The target was a Clan AA aspartic protease from Acidimicrobiia.

Target sequence: MEVEVRLPPSDLDRYHSEGRIIPEPVRATGIIDTAAERTCVSAAIVDRLLLEPTRREDLATASGPRQSGIYYLMLQVGWREGQPPAPIPVTAYDAEVMGAEVLVGLDVLRHGRLVLRGPEGQFELFLPPTARTDP

Starting nanobody binder: EVQLVESGGGLVQAGGSLRLSCAASGSTFSESYLGWYRQAPGKQRVVVASINPRGYALYSNSVKGRFTISRDNAKNTVYLQMNSLKPEDTAVYYCWLRSPSGTNYWGQGTQVTVSS

The two are predicted to dock like this:
């Protein structure tokens, strides 16, 4: 499925105030993974947005421990006819994503409804009409 | 605790080339974001190019295709290769470093003058 990744409003405001180049939102390929607790992004997404990590964490991999960046970003997924989805805030780590650029995990999926279209072999994700609800 | 020293500026004819260098002192260069800004007389300082720790670069539209930013982490140095220079590129060029802690550092600037 197609997704779009962009800077959070706070980073966008800071980049503007610092006179930095403002990266355009990145259109990317996404896969849904109901077994993943957290969304991850490829290094290419991090690069194209000049994302800065908020922290680093050790991630266990098949080839041993790997330190990954943790990034705060906005994700748009779950396109609907005639209405673009609102972007949602996501805290993601960087990792290699097999066959895609973004792996959409339960941190996102739990906020929406996931429908398997069995004959087409595709998933549709429906998120709330607004990107944000009051806490 | 980070100092940036630019060099390589000067006077050049339109169509010519210059290469700017910026040497950084202090730690964390390899984890830092780097860039070049410029300020023409009477104008605001504006971004020219930036490069992330992995070497991914972005450029302003006014210099895209003519300028190339690069970094050498072994020498703690960032470069700006400026080709096909125009009189409107005349400015003071400033090196910029953003540390992993989020602190911005600026060089003293180097003058580039492009004569027609």
């Amino acid at each position: 499925m197609e997704v779009e990744v962009r800077l959070p409003p706070s980073d966008l405001d800071r980049y503007h105030s610092e006179g930095r180049i403002i990266p355009e939102p990145v259109r990317a390929t996404g896969i849904i993974d109901t077994a993943a607790e957290r969304t991850c992004v490829s290094a290419a997404i991090v690069d194209r947005l000049l994302l800065e990590p908020t922290r680093r964490e050790d991630l266990a991999t098949a080839s041993g421990p790997r330190q990954s960046g943790i990034y705060y970003l906005m994700l748009q997924v779950g396109w609907r006819e005639g209405q673009p989805p609102a972007p949602i805030p996501v805290t993601a780590y960087d990792a290699e994503v097999m066959g895609a650029e973004v792996l959409v995990g339960l941190d996102v999926l739990r906020h929406g409804r996931l429908v398997l279209r069995g004959p087409e072999g595709q998933f549709e994700l429906f998120l709330p009409p607004t990107a944000r609800t009051d806490p | 605790e980070v100092q940036l020293v630019e060099s390589g500026g000067g006077l050049v004819q339109a169509g010519g080339s210059l290469r700017l260098s910026c040497a950084a002192s202090g730690s964390t260069f390899s984890e830092s974001y780097l860039g070049w800004y410029r300020q023409a007389p009477g104008k605001q300082r504006v971004v020219v190019a930036s490069i992330n720790p992995r070497g991914y670069a972005l450029y302003s539209n006014s210099v895209k295709g003519r300028f190339t930013i690069s970094r050498d982490n072994a020498k703690n140095t960032v470069y700006l290769q400026m080709n096909s220079l125009k009189p409107e590129d005349t400015a003071v060029y400033y090196c910029w470093l953003r540390s992993p802690s989020g602190t911005n550092y600026w060089g003293q600037g180097t003058q580039v003058t492009v004569s027609s």

All structures and outcomes described here were computed rather than measured, so real binding may differ.

## Variant 1: CDR1 and CDR3

The binder's first replacements were Tyr33 to Ala, Thr103 to Lys and Asn104 to Ser. Tyr33 had rested against target Leu50 and Glu52 and hydrogen-bonded to the Leu51 backbone, while the other two made little or no contact.

The variant ranked worse than the start, which remained the working design. It could not be placed confidently on the target, perhaps because alanine left a gap where the ring had been.

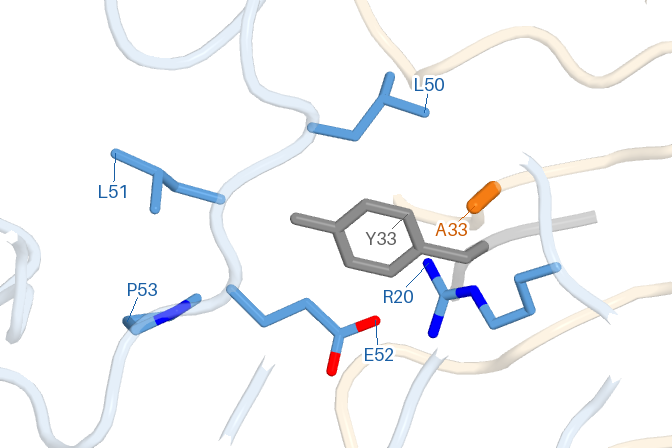
Tyr33 to Ala, with the old side chain gray, the new one orange, and target residues including Leu50 and Glu52 blue. Dashes in these pictures mark polar contacts in a single prediction; a bond that most other predictions lack is treated as absent in the text.

## Variant 2: Two acids and a glycine

Next came Tyr33 to Glu, Ser50 to Gly and Tyr59 to Asp. Binder Ser50 and Tyr59 had both grazed target Ile21.

The result was a predicted loss. Glu33 formed a salt bridge with target Arg20 but sat near the negative Glu52, and binder Asn52 and Arg98 lost packing contacts. Repulsion and looser packing probably outweighed the new bridge.

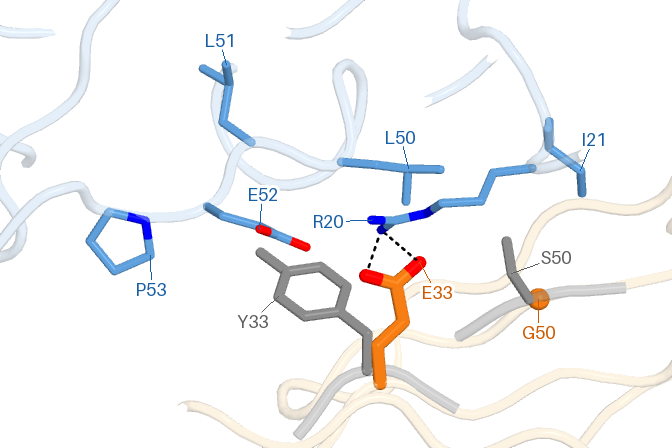
Tyr33 to Glu and Ser50 to Gly, near target Arg20, Ile21 and Glu52.

## Variant 3: All three loops

This variant combined Tyr33 to Ala, Arg54 to Glu and Ser99 to Thr. Arg54 had formed a salt bridge with target Asp47, while Ser99 had no lasting partner.

It came out far behind in the prediction, without a reliable placement. An acid facing Asp47 may have compounded the loss of bulk at binder position 33.

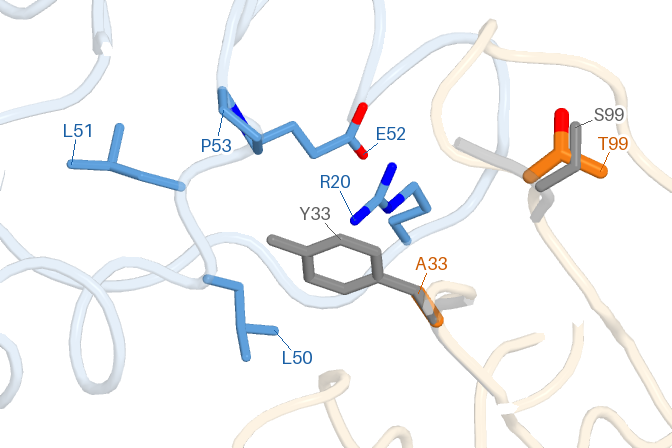
Tyr33 to Ala and Ser99 to Thr, overlaid on the earlier pose with target Leu50 and Glu52.

## Variant 4: Positions 54 and 56

Arg54 to Gly was paired with Tyr56 to Trp. Both old residues had leaned on target Asp47, and Tyr56 also on Arg48.

The pair ranked far worse and left the pose uncertain. Glycine offers no side chain for packing and tryptophan may have been too bulky, but the effects could not be separated.

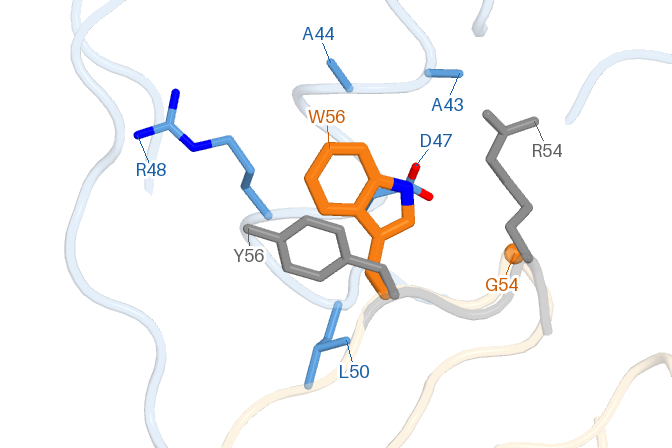
Arg54 to Gly and Tyr56 to Trp, overlaid on the earlier pose with target Ala43, Asp47 and Arg48.

## Variant 5: Positions 52 and 56

Asn52 to Glu accompanied Tyr56 to Asn. Binder Asn52 had hydrogen-bonded to target Asp47 and touched Leu50.

A large predicted loss followed, with no dependable pose. The new acid may have repelled Asp47, while asparagine lacked the tyrosine's broad packing surface.

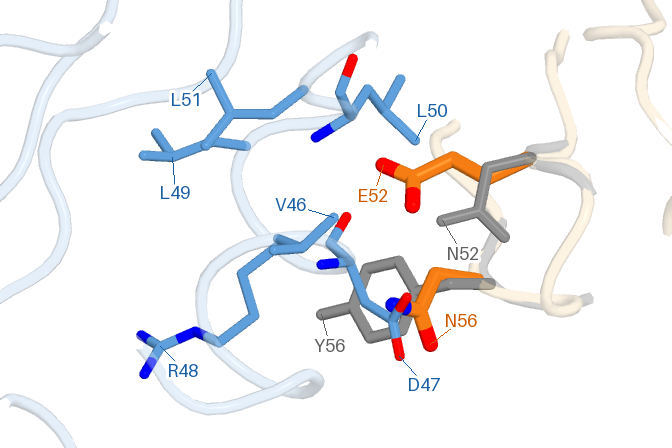
Asn52 to Glu and Tyr56 to Asn, overlaid on the earlier pose with target Asp47, Arg48 and Leu50.

## Variant 6: CDR2 and CDR3

The replacements were Tyr56 to Ile, Leu58 to Tyr, Arg98 to Lys and Asn104 to Asp. Leu58 had covered the target's hydrophobic patch of Ile21, Pro23 and Leu50, and Arg98 had formed salt bridges with target Glu18 and Glu52.

This set ranked far worse. With the pose unresolved, no contact singled out a cause.

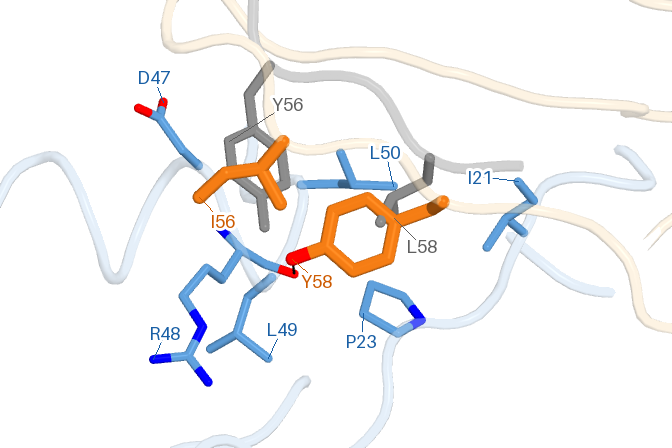
Leu58 to Tyr and Tyr56 to Ile, near target Ile21, Pro23, Asp47 and Arg48.

## Variant 7: CDR1 and CDR2

Tyr33 to Ala and Arg54 to Glu were tried with Pro53 to Ser and Tyr56 to Ile. Of the old residues, only Pro53 had lacked a steady target contact.

The variant fell far behind in the prediction and found no clear placement. Trimming both tyrosines while putting an acid near target Asp47 probably removed too much support.

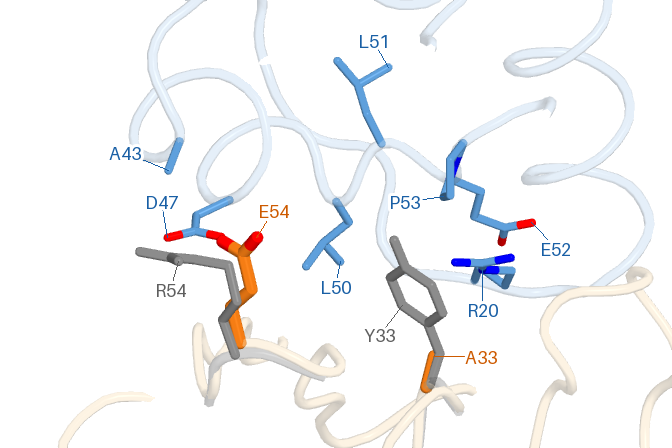
Tyr33 to Ala and Arg54 to Glu, overlaid on the earlier pose with target Asp47, Leu50 and Glu52.

## Variant 8: Positions 33, 58 and 98

Tyr33 to Ala, Leu58 to Phe and Arg98 to Lys altered residues that had lain against target Leu50 or Glu52.

The predicted loss was large and the pose unreliable. Lysine keeps arginine's charge but lacks its flat, forked tip, which may have mattered between target Glu18 and Glu52.

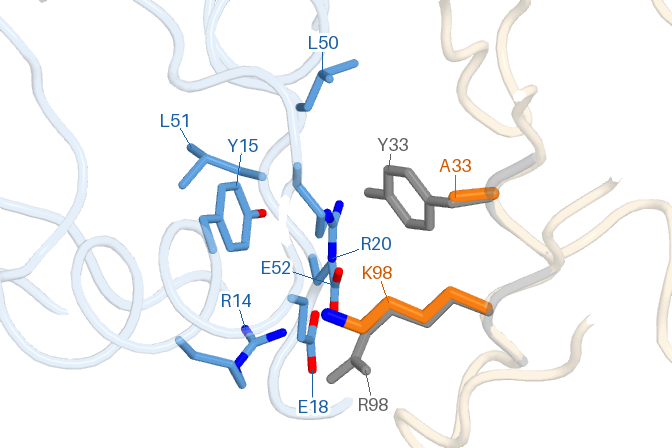
Arg98 to Lys and Tyr33 to Ala, overlaid on the earlier pose with target Glu18, Leu50 and Glu52.

## Variant 9: Two aspartates

Ser50 to Asp and Tyr56 to Asp changed residues that had bordered the hydrophobic patch and target Asp47, respectively.

The variant ranked far worse, with no convincing placement. Negative charge probably suited neither a greasy surface nor a neighboring acid.

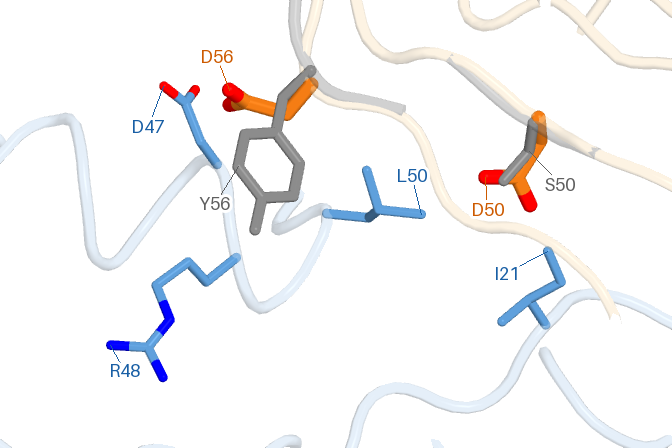
Ser50 to Asp and Tyr56 to Asp, overlaid on the earlier pose with target Ile21, Asp47 and Arg48.

## Variant 10: Positions 96 and 98

Trp96 to Gln came with Arg98 to Tyr. The tryptophan had lain against target Arg20, near the arginine's salt bridges.

Together they brought a large predicted loss and an uncertain pose. Losing the broad ring, the positive charge or both could explain it.

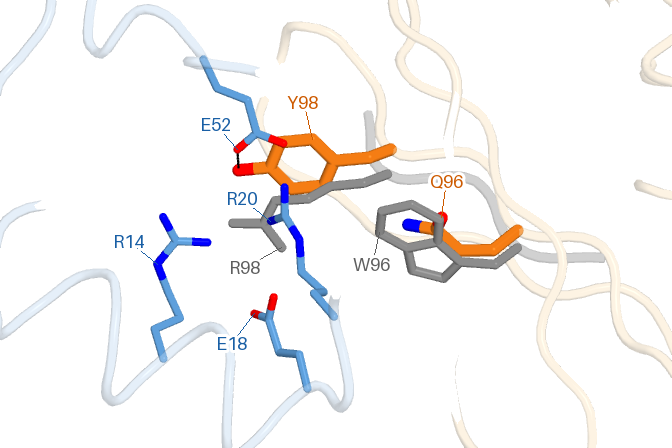
Trp96 to Gln and Arg98 to Tyr, near target Glu18, Arg20 and Glu52.

## Variant 11: Positions 33, 56 and 98

Tyr33 to Ala, Tyr56 to Ile and Arg98 to Lys changed residues that had touched the target from Asp47 to Glu52.

The combination came out far behind in the prediction. It gave no trustworthy contacts, though the smaller side chains plausibly covered less of that stretch.

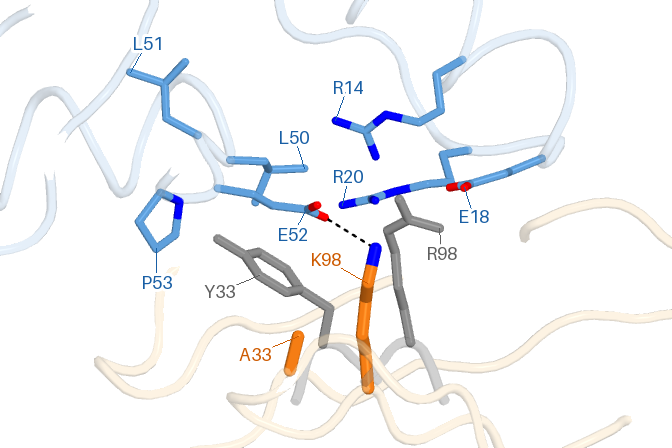
Arg98 to Lys and Tyr33 to Ala, near target Glu18, Leu50 and Glu52.

## Variant 12: Larger and smaller side chains

This variant carried Tyr33 to Trp, Arg54 to Thr, Leu58 to Gly and Arg98 to Tyr. Each old residue had packed against the target.

It ranked far worse and could not be placed reliably. Glycine would leave the hydrophobic patch uncovered, one of several possible causes.

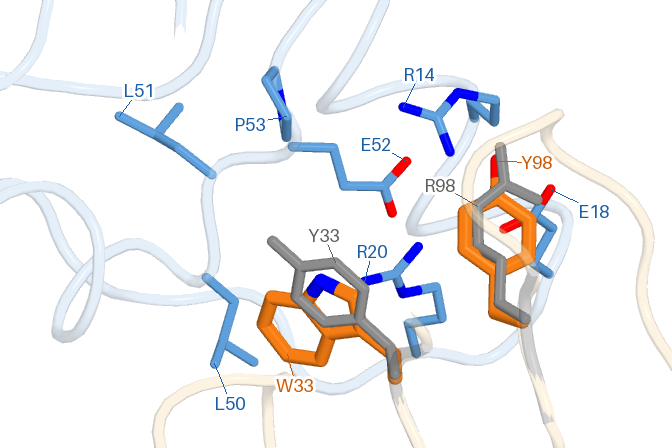
Tyr33 to Trp and Arg98 to Tyr, overlaid on the earlier pose with target Glu18, Leu50 and Glu52.

## Variant 13: Positions 33 and 51

Tyr33 to Ile was paired with Ile51 to Met. Tyr33 had contacted target Leu50, Leu51 and Glu52, whereas binder Ile51 had no steady partner.

The pair gave a predicted gain and became the working design. Ile33 packed against target Glu52 without the old hydrogen bond, suggesting that a medium-sized hydrophobic side chain sufficed. Met51 made no lasting contact, and the contacts did not explain the gain itself.

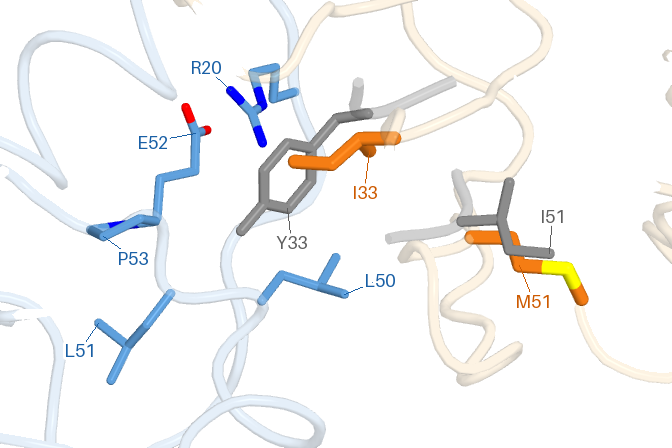
Tyr33 to Ile and Ile51 to Met, with target Leu50, Leu51 and Glu52.

## Variant 14: Positions 54 and 59

Arg54 to Gln came with Tyr59 to Thr. In the working design, Arg54 had touched target Ala43 and bridged to Asp47, while Tyr59 brushed Ile21.

The variant ranked far worse, with its pose in doubt. Polar, uncharged glutamine may have given up the salt bridge without offering hydrophobic packing in return.

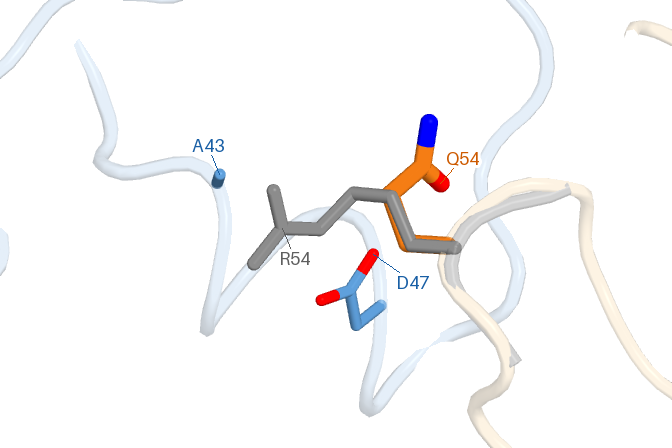
Arg54 to Gln, overlaid on the earlier pose with target Ala43 and Asp47.

## Variant 15: Position 58

The sole replacement was Leu58 to Met, at a residue then resting on target Ile21 and Leu50.

It came out ahead in the prediction and was kept. Met58 touched the same partners, while binder Val47 lost its packing against target Gly19. Flexible methionine may have fitted the patch better, though no new contact showed this.

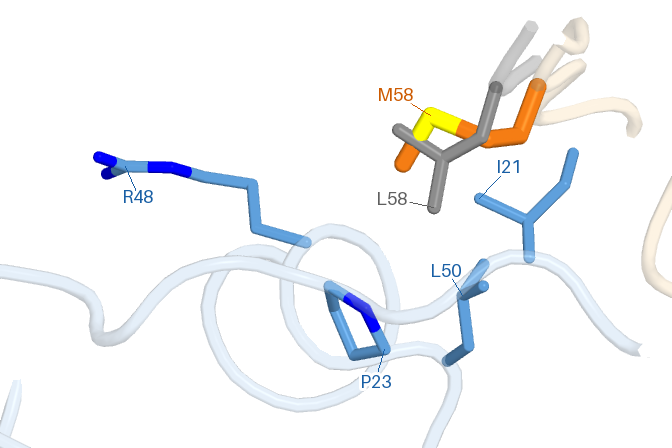
Leu58 to Met, near target Ile21, Pro23 and Leu50.

## Variant 16: Positions 52, 58 and 103

Asn52 to Gly and Thr103 to Lys joined a reversal, Met58 to Leu. Asn52 had hydrogen-bonded to target Asp47, Met58 had covered Ile21 and Leu50, and Thr103 had no regular partner.

This variant ranked better and became the working design. Gly52 only skimmed the target and Lys103 stayed free, but Leu58 reached target Pro23 and Ile33 reached target Leu50. Arg54 gained packing and a backbone hydrogen bond with target Asp47, while binder Tyr37 and Val47 lost some contacts. Glycine may have let CDR2 settle against the target helix.

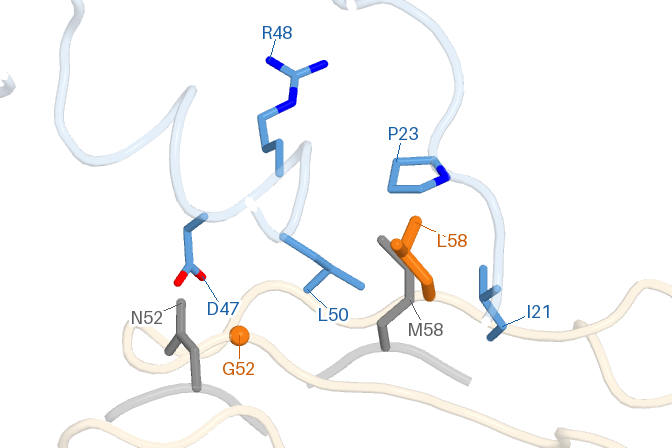
Met58 to Leu and Asn52 to Gly, near target Ile21, Pro23, Asp47 and Leu50.

## Variant 17: An alanine and three reversals

Leu34 to Ala accompanied Met51 to Ile, Gly52 to Asn and Lys103 to Thr. None of the outgoing residues had more than grazed the target.

A predicted loss left the working design unchanged. Asn52 recovered its hydrogen bond to target Asp47 and Arg54 its salt bridge, but Arg54 lost its backbone bond there and its packing on Ala43. Ile33 also left target Leu50. Close fit may have mattered more than the restored side-chain bonds.

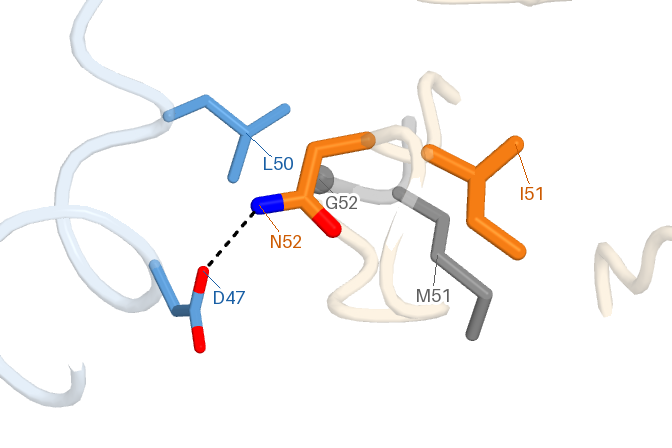
Gly52 to Asn and Met51 to Ile, near target Asp47 and Leu50.

## Variant 18: CDR2 and position 102

The replacements were Arg54 to Leu, Leu58 to Ile, Tyr59 to Ser and Gly102 to Lys. Arg54 had touched target Ala43 and Asp47, with its salt bridge now going to Asp94. Leu58 had covered the hydrophobic patch, Tyr59 had brushed it, and Gly102 had no steady contact.

The set came out ahead in the prediction and was kept. Leu54 preserved the packing and backbone bond, suggesting that charge was dispensable there. Ile58 held the patch, joined by binder Ser50, while Ser59 stayed peripheral. Lys102 lay against target Glu52 and hydrogen-bonded to the target's Pro53 backbone, possibly offsetting the bridge Arg98 lost with Glu18.

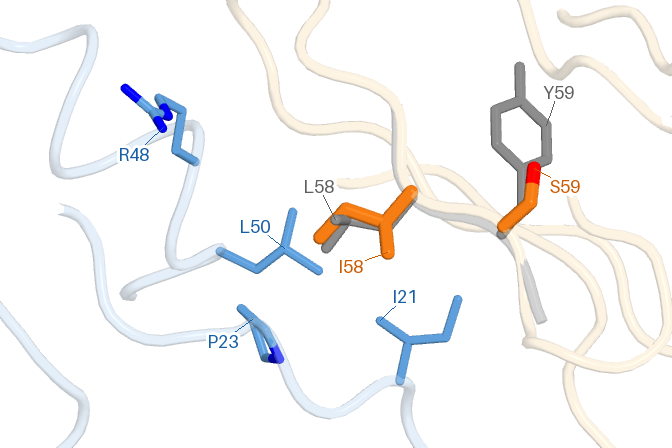
Leu58 to Ile and Tyr59 to Ser, near target Ile21, Pro23 and Leu50.

## What the predictions favor

Variant 18 was the best overall, ranking far better than the start with a confidently predicted interface. Its new residues were Ile33, Met51, Gly52, Leu54, Ile58, Ser59, Lys102 and Lys103.

Final sequence: EVQLVESGGGLVQAGGSLRLSCAASGSTFSESILGWYRQAPGKQRVVVASMGPLGYAISSNSVKGRFTISRDNAKNTVYLQMNSLKPEDTAVYYCWLRSPSKKNYWGQGTQVTVSS

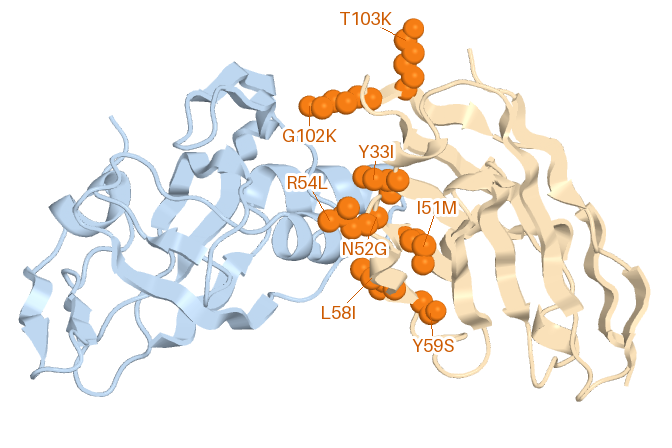
The final complex, with the target pale blue, the binder pale orange, and side chains that differ from the start as orange spheres.

The predictions favored medium-sized hydrophobic side chains around target Leu50: isoleucine at binder position 33, and leucine, methionine or isoleucine at 58. Along the helix carrying target Asp47, they favored a small Gly52, packing from Leu54 and Tyr56, and backbone hydrogen bonds involving binder positions 54 to 56. CDR3 supplied aromatic Trp96 against target Arg20 and positive Arg98 and Lys102 beside target Glu52. Framework Tyr37 and Val47 met target Gly19 and Ile21.

Most replacements came in groups, so individual preferences remain inferences. With that caution, the predictions favored keeping Tyr56, Trp96 and Arg98, and avoiding alanine at binder position 33, glycine or aromatic rings at 58, and acids facing the target's Asp47, Glu52 or hydrophobic patch.